A lone tryptophan sits among the many serines and threonines of this binding site, on a carboxypeptidase regulatory-like domain-containing protein from Chryseobacterium. The binder is a 65-residue minibinder. All structures and changes in binding described here are computer predictions, and none is measured.

Target sequence: MKKIILFTVLLFSSLTFSQKISILDEETRSPIPYAKLILKDKDYYKNTEENGQAQLENTEEISEIQFFGYENLKVEKYQTVYLLKPKFTEIEEVEISKPTFSENFKIGKIEKSSTFFGARTTMWSVGKEIKILNFPKKRLYVKSLKFSSRLNEKHSATIKVNFYYNENGLPGHIYKSMIITCFKNKKYTEYIVQKPFAFPKEGVIIGFEWIFNNENAYQKKTLIQGKTELVIAHEPLIGAINENSNNFITGSISNGDWVFTNVSSSSIGNIAIQLELTN

Starting binder: MLYFVAILSLYYDKEEGSYFLVAKARDENGEIVVREFEVPPDEDSDDDDEVILNLFGITIVRKRR

The tryptophan is the target's Trp124. The binder's first and fifth strands lie along the site, making backbone hydrogen bonds with it. Each step mutates the parent, meaning the best design so far, and is compared with it.

Q: What does Ile60→Lys do in the binder's fifth strand?

A: The variant is expected to be a much weaker binder. Ile60 packs against the target's Phe117 and Ile268, whereas the lysine variant cannot be placed reliably. A charge probably suits this nonpolar patch poorly. The parent stays.

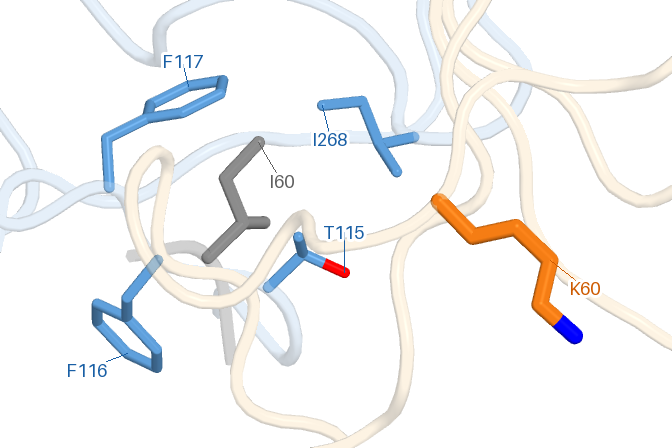
Ile60→Lys, laid onto the parent's pose near the target's Phe117 and Ile268, with the old side chain gray, the new one orange and target residues blue. The close-ups each come from a single predicted structure, whose polar contacts are dashed; some don't hold up in repeat predictions, and the text doesn't count them.

Q: How does Ile60→Leu fare?

A: It is predicted to be deleterious, and Ile60 stays. Again the pose is uncertain. Leucine is as nonpolar as isoleucine, so shape may also matter beside Phe117 and Ile268. Isoleucine branches closer to the backbone, which generally suits a strand.

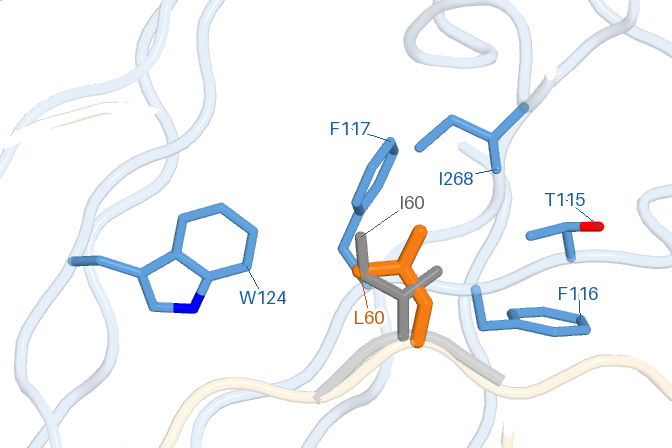
Ile60→Leu beside the target's Phe117, Trp124 and Ile268.

Q: What follows from Val5→Thr in the first strand?

A: A weaker binder is expected, so valine is kept. Val5 hydrogen-bonds to the target's Ser252 through its backbone, and the variant has no dependable pose. Threonine has nearly the same shape, which points tentatively to its polar hydroxyl as the cost.

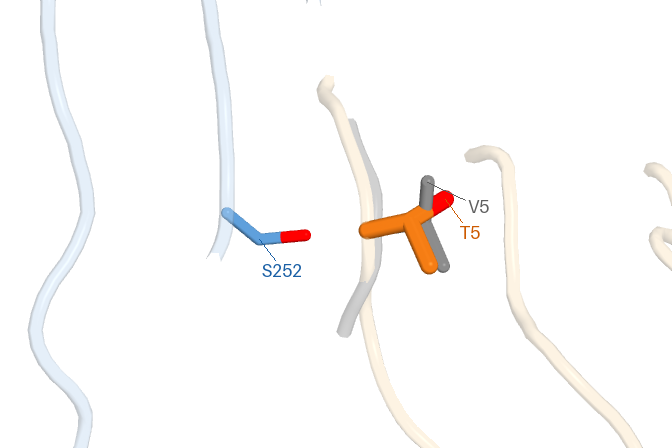
Val5→Thr beside the target's Ser252.

Q: What about Ile7→Leu, further along that strand?

A: This mutation is predicted to be strongly beneficial. Ile7 packs on the target's Trp124, while Leu7 rests against Thr250 and Val263, keeping the backbone hydrogen bond to Thr250. The binder's Asn54 also gains packing on Arg120. Leucine's more distant branch may fit this surface better. The variant becomes the parent.

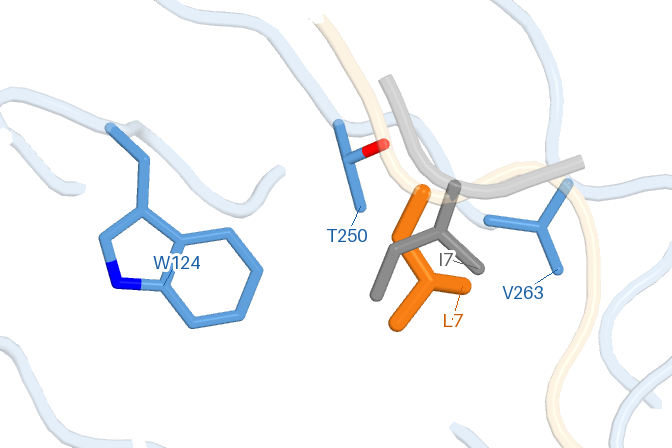
Ile7→Leu among the target's Trp124, Thr250 and Val263.

Q: What is the effect of Ile58→Phe in the fifth strand?

A: The prediction is strongly deleterious, and the parent is unchanged. Ile58 lies against the target's Thr122 and Trp124, but no trustworthy pose emerges with phenylalanine. An aromatic ring might seem a natural partner for tryptophan, yet it may be too bulky here.

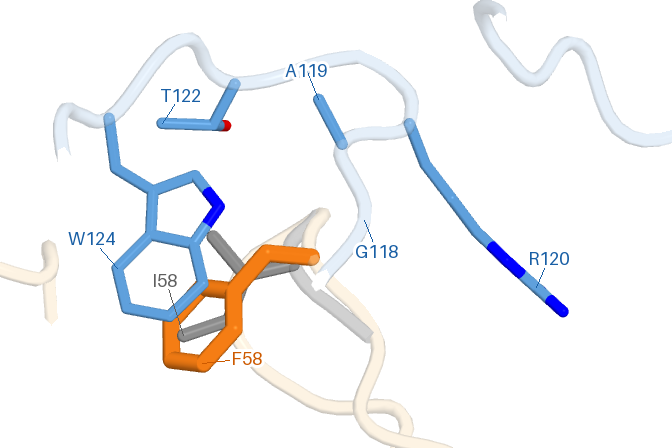
Ile58→Phe near the target's Gly118, Thr122 and Trp124.

Q: How does Val5→Asp compare with the parent?

A: It is expected to bind far more weakly and is dropped. In this parent, Val5 also packs on the target's Val259. Aspartate keeps the backbone bonds to Ser252 but loses that packing. Elsewhere, the binder's Lys24 stops packing on Thr261, and its Leu10 gains a backbone bond with Ser265. Together with the threonine result, this suggests that position 5 prefers a nonpolar side chain.

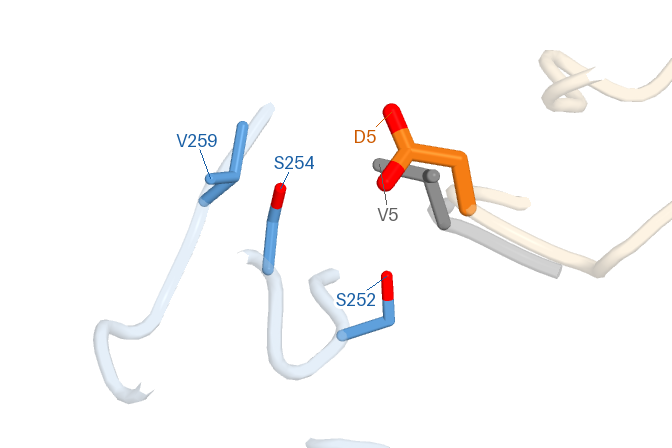
Val5→Asp near the target's Ser252, Ser254 and Val259.

Q: What happens with Ala6→Val in the first strand?

A: A much weaker binder is predicted, so alanine stays. Its methyl group touches the target's Thr261, and the valine variant has no reliable placement. There may be no room for the extra branches.

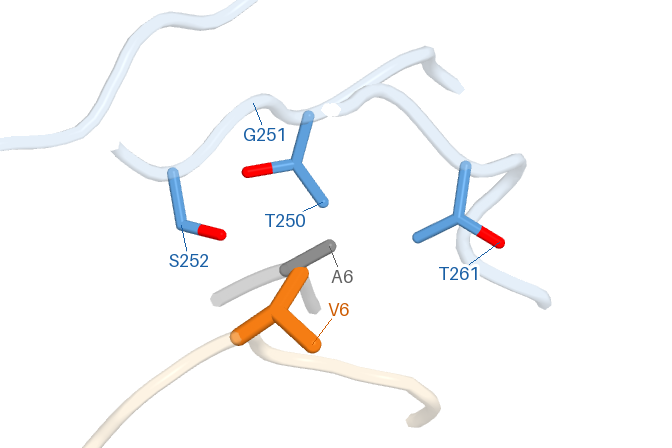
Ala6→Val near the target's Thr250, Ser252 and Thr261.

Q: And with Ala6→His?

A: Histidine is also predicted to be strongly deleterious and is discarded. The pose is again uncertain. Valine and histidine differ in chemistry but are both larger than alanine, which supports the idea of a tight space against Thr261.

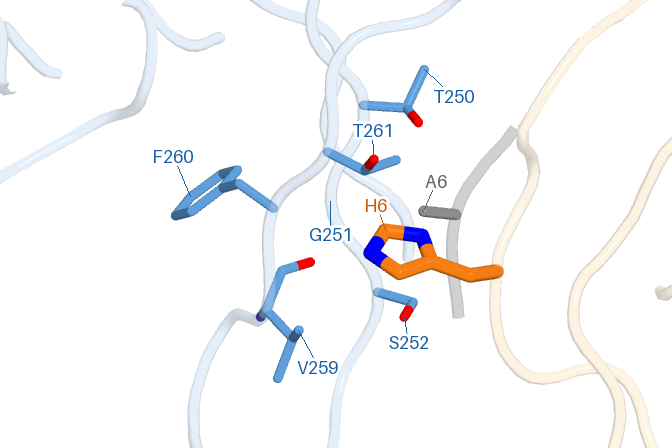
Ala6→His near the target's Thr250, Ser252, Val259 and Thr261.

Q: What comes of Val5→Arg/Leu10→Tyr, both in the first strand?

A: The pair is expected to give a far weaker binder, and neither mutation is kept. In the parent, Val5 contacts the target's Ser252 and Val259, while Leu10 bonds to Ser267 through its backbone and packs on Ile268. The variant cannot be placed with confidence. Arginine fits the pattern of polar replacements faring poorly at position 5, but its effect cannot be separated from tyrosine's.

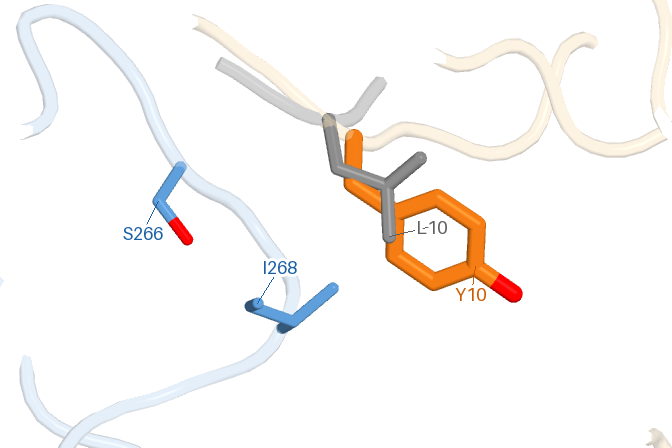
Leu10→Tyr near the target's Ser266 and Ile268.

Q: How does Leu7→Asn/Asp44→Glu, in the first strand and a loop, turn out?

A: This combination is predicted to be strongly deleterious, leaving the parent in place. Leu7 packs on the target's Thr250 and Val263, and Asp44 forms a salt bridge with Arg120 while hydrogen-bonding and packing with Thr222. With no dependable pose for the variant, the cause is open. Asparagine could spoil the nonpolar packing, or the longer glutamate could misplace the charge.

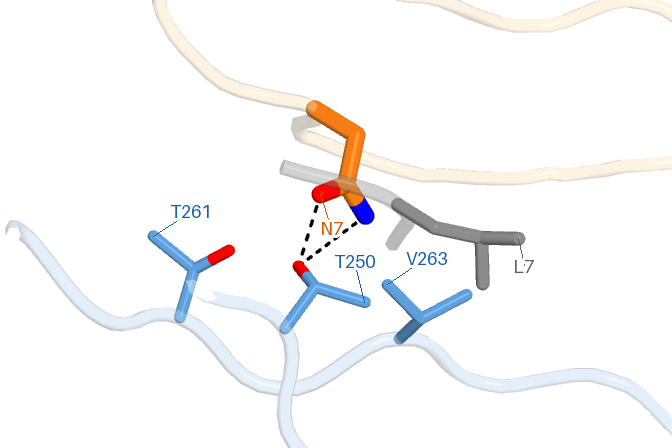
Leu7→Asn near the target's Thr250, Thr261 and Val263.

Q: What does Ser9→Asp/Lys63→Arg do in the first and fifth strands?

A: The variant is expected to be a stronger binder and becomes the parent. Ser9 hydrogen-bonds only with the target's Ser265, whereas Asp9 bonds to both Ser265 and Ser267 and packs on Ser265. Arg63 keeps lysine's backbone bond with Ser114, but gives up packing on Ser114 and Phe116 and lies near the like-charged Arg150. The binder's Leu10 also loses a backbone bond with Ser267, and its Ile60 leaves Ile268. A carboxylate accepting bonds from serine hydroxyls is a plausible source of the gain, though neither mutation is tested alone.

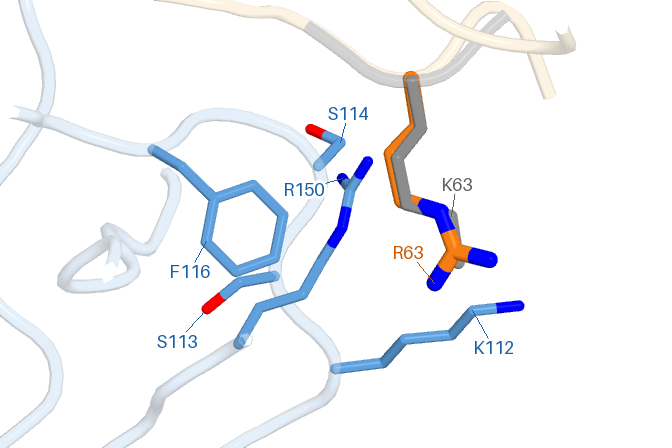
Lys63→Arg near the target's Lys112, Ser114, Phe116 and Arg150.

Q: What is the result of Leu7→Met/Ile58→Phe?

A: Much weaker binding is predicted, and both mutations are dropped. In this parent, Leu7 packs on the target's Thr250 and Ile268, and Ile58 on Thr122 and Trp124. The variant's pose is unresolved. Ile58→Phe alone is predicted to be very costly in an earlier parent, so this step says little about methionine.

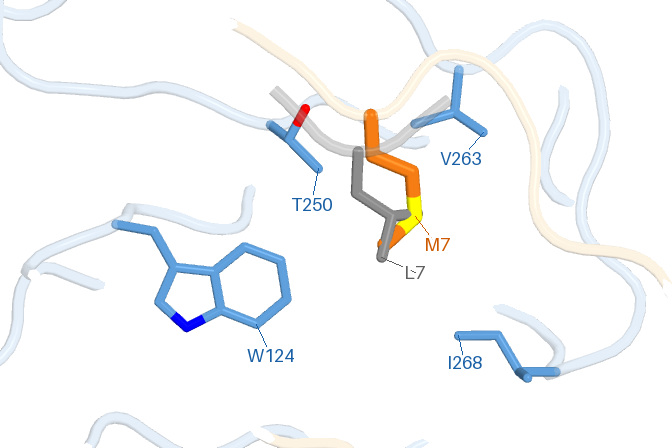
Leu7→Met among the target's Trp124, Thr250, Val263 and Ile268.

Q: What does Ala6→Gly bring?

A: Glycine is predicted to be deleterious, so Ala6 remains. Without the methyl group, packing on the target's Thr261 gives way to faint contact with Thr250, Ser252 and Thr261. The binder's Asp9 loses its bond to Ser267, although Leu10 regains a backbone bond there. Alanine seems to fill a small space that glycine leaves empty and larger residues crowd.

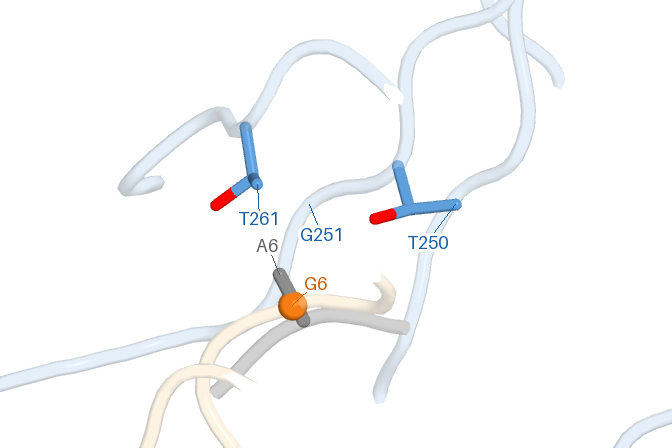
Ala6→Gly near the target's Thr250, Gly251 and Thr261.

Q: How does Arg62→Gln fare in the fifth strand?

A: A stronger binder is expected, and the mutation is kept. Arg62 only grazes the target's Ser114 and Thr115, while Gln62 hydrogen-bonds to Thr115, perhaps because the shorter amide sits better beside that hydroxyl. The binder's Leu7 gains packing on Phe117, and its Glu50 a salt bridge with Arg150. Against this, Leu8 loses a backbone bond with Ser264, Lys24 its packing on Thr261, and Asp44 its hydrogen bond to Thr222. The gain may therefore reflect a wider rearrangement.

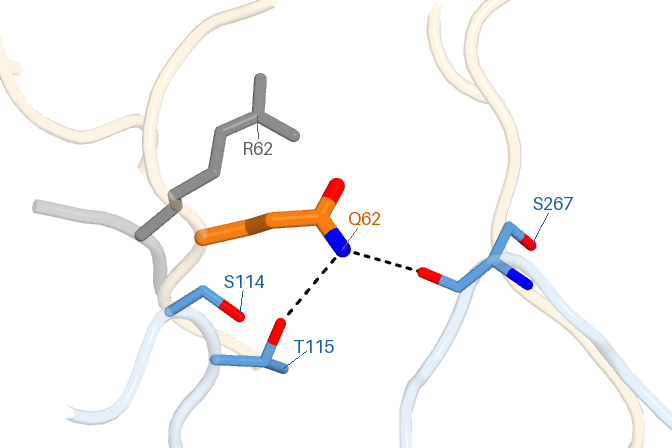
Arg62→Gln near the target's Ser114, Thr115 and Ser267.

The best design overall carries Ile7→Leu/Ser9→Asp/Arg62→Gln/Lys63→Arg. It has a confidently modelled interface and is expected to be a much stronger binder than the starting design.

Final binder: MLYFVALLDLYYDKEEGSYFLVAKARDENGEIVVREFEVPPDEDSDDDDEVILNLFGITIVQRRR

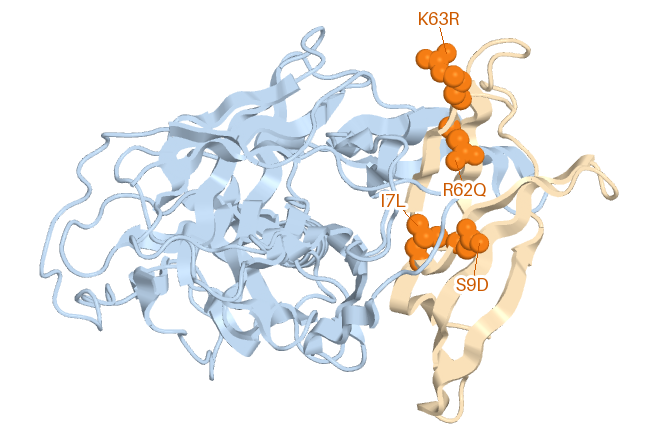
The whole final complex, with the target pale blue, the binder pale orange and the side chains that differ from the start as orange spheres.

For this target, the predictions favor two binder strands held by backbone hydrogen bonds, one running past the target's Ser252 and Ser267, the other, with its preceding loop, along Ser114 to Thr122. Aliphatic side chains of particular shapes carry the packing. In the final model, the binder's Leu7 meets Phe117, Trp124 and Ile268, its Ile58 meets Thr122 and Trp124, and its Ile60 meets Phe117. Valine is preferred at binder position 5, and alanine at position 6, against the target's Thr261.

Around this core, the predictions favor short polar groups facing the target's hydroxyls: Gln62 at Thr115, and Asp9 at Ser267, though Asp9 is supported only together with Arg63. They argue against polar residues at position 5, glycine or bulkier residues at 6, phenylalanine at 58, and lysine or even leucine at 60.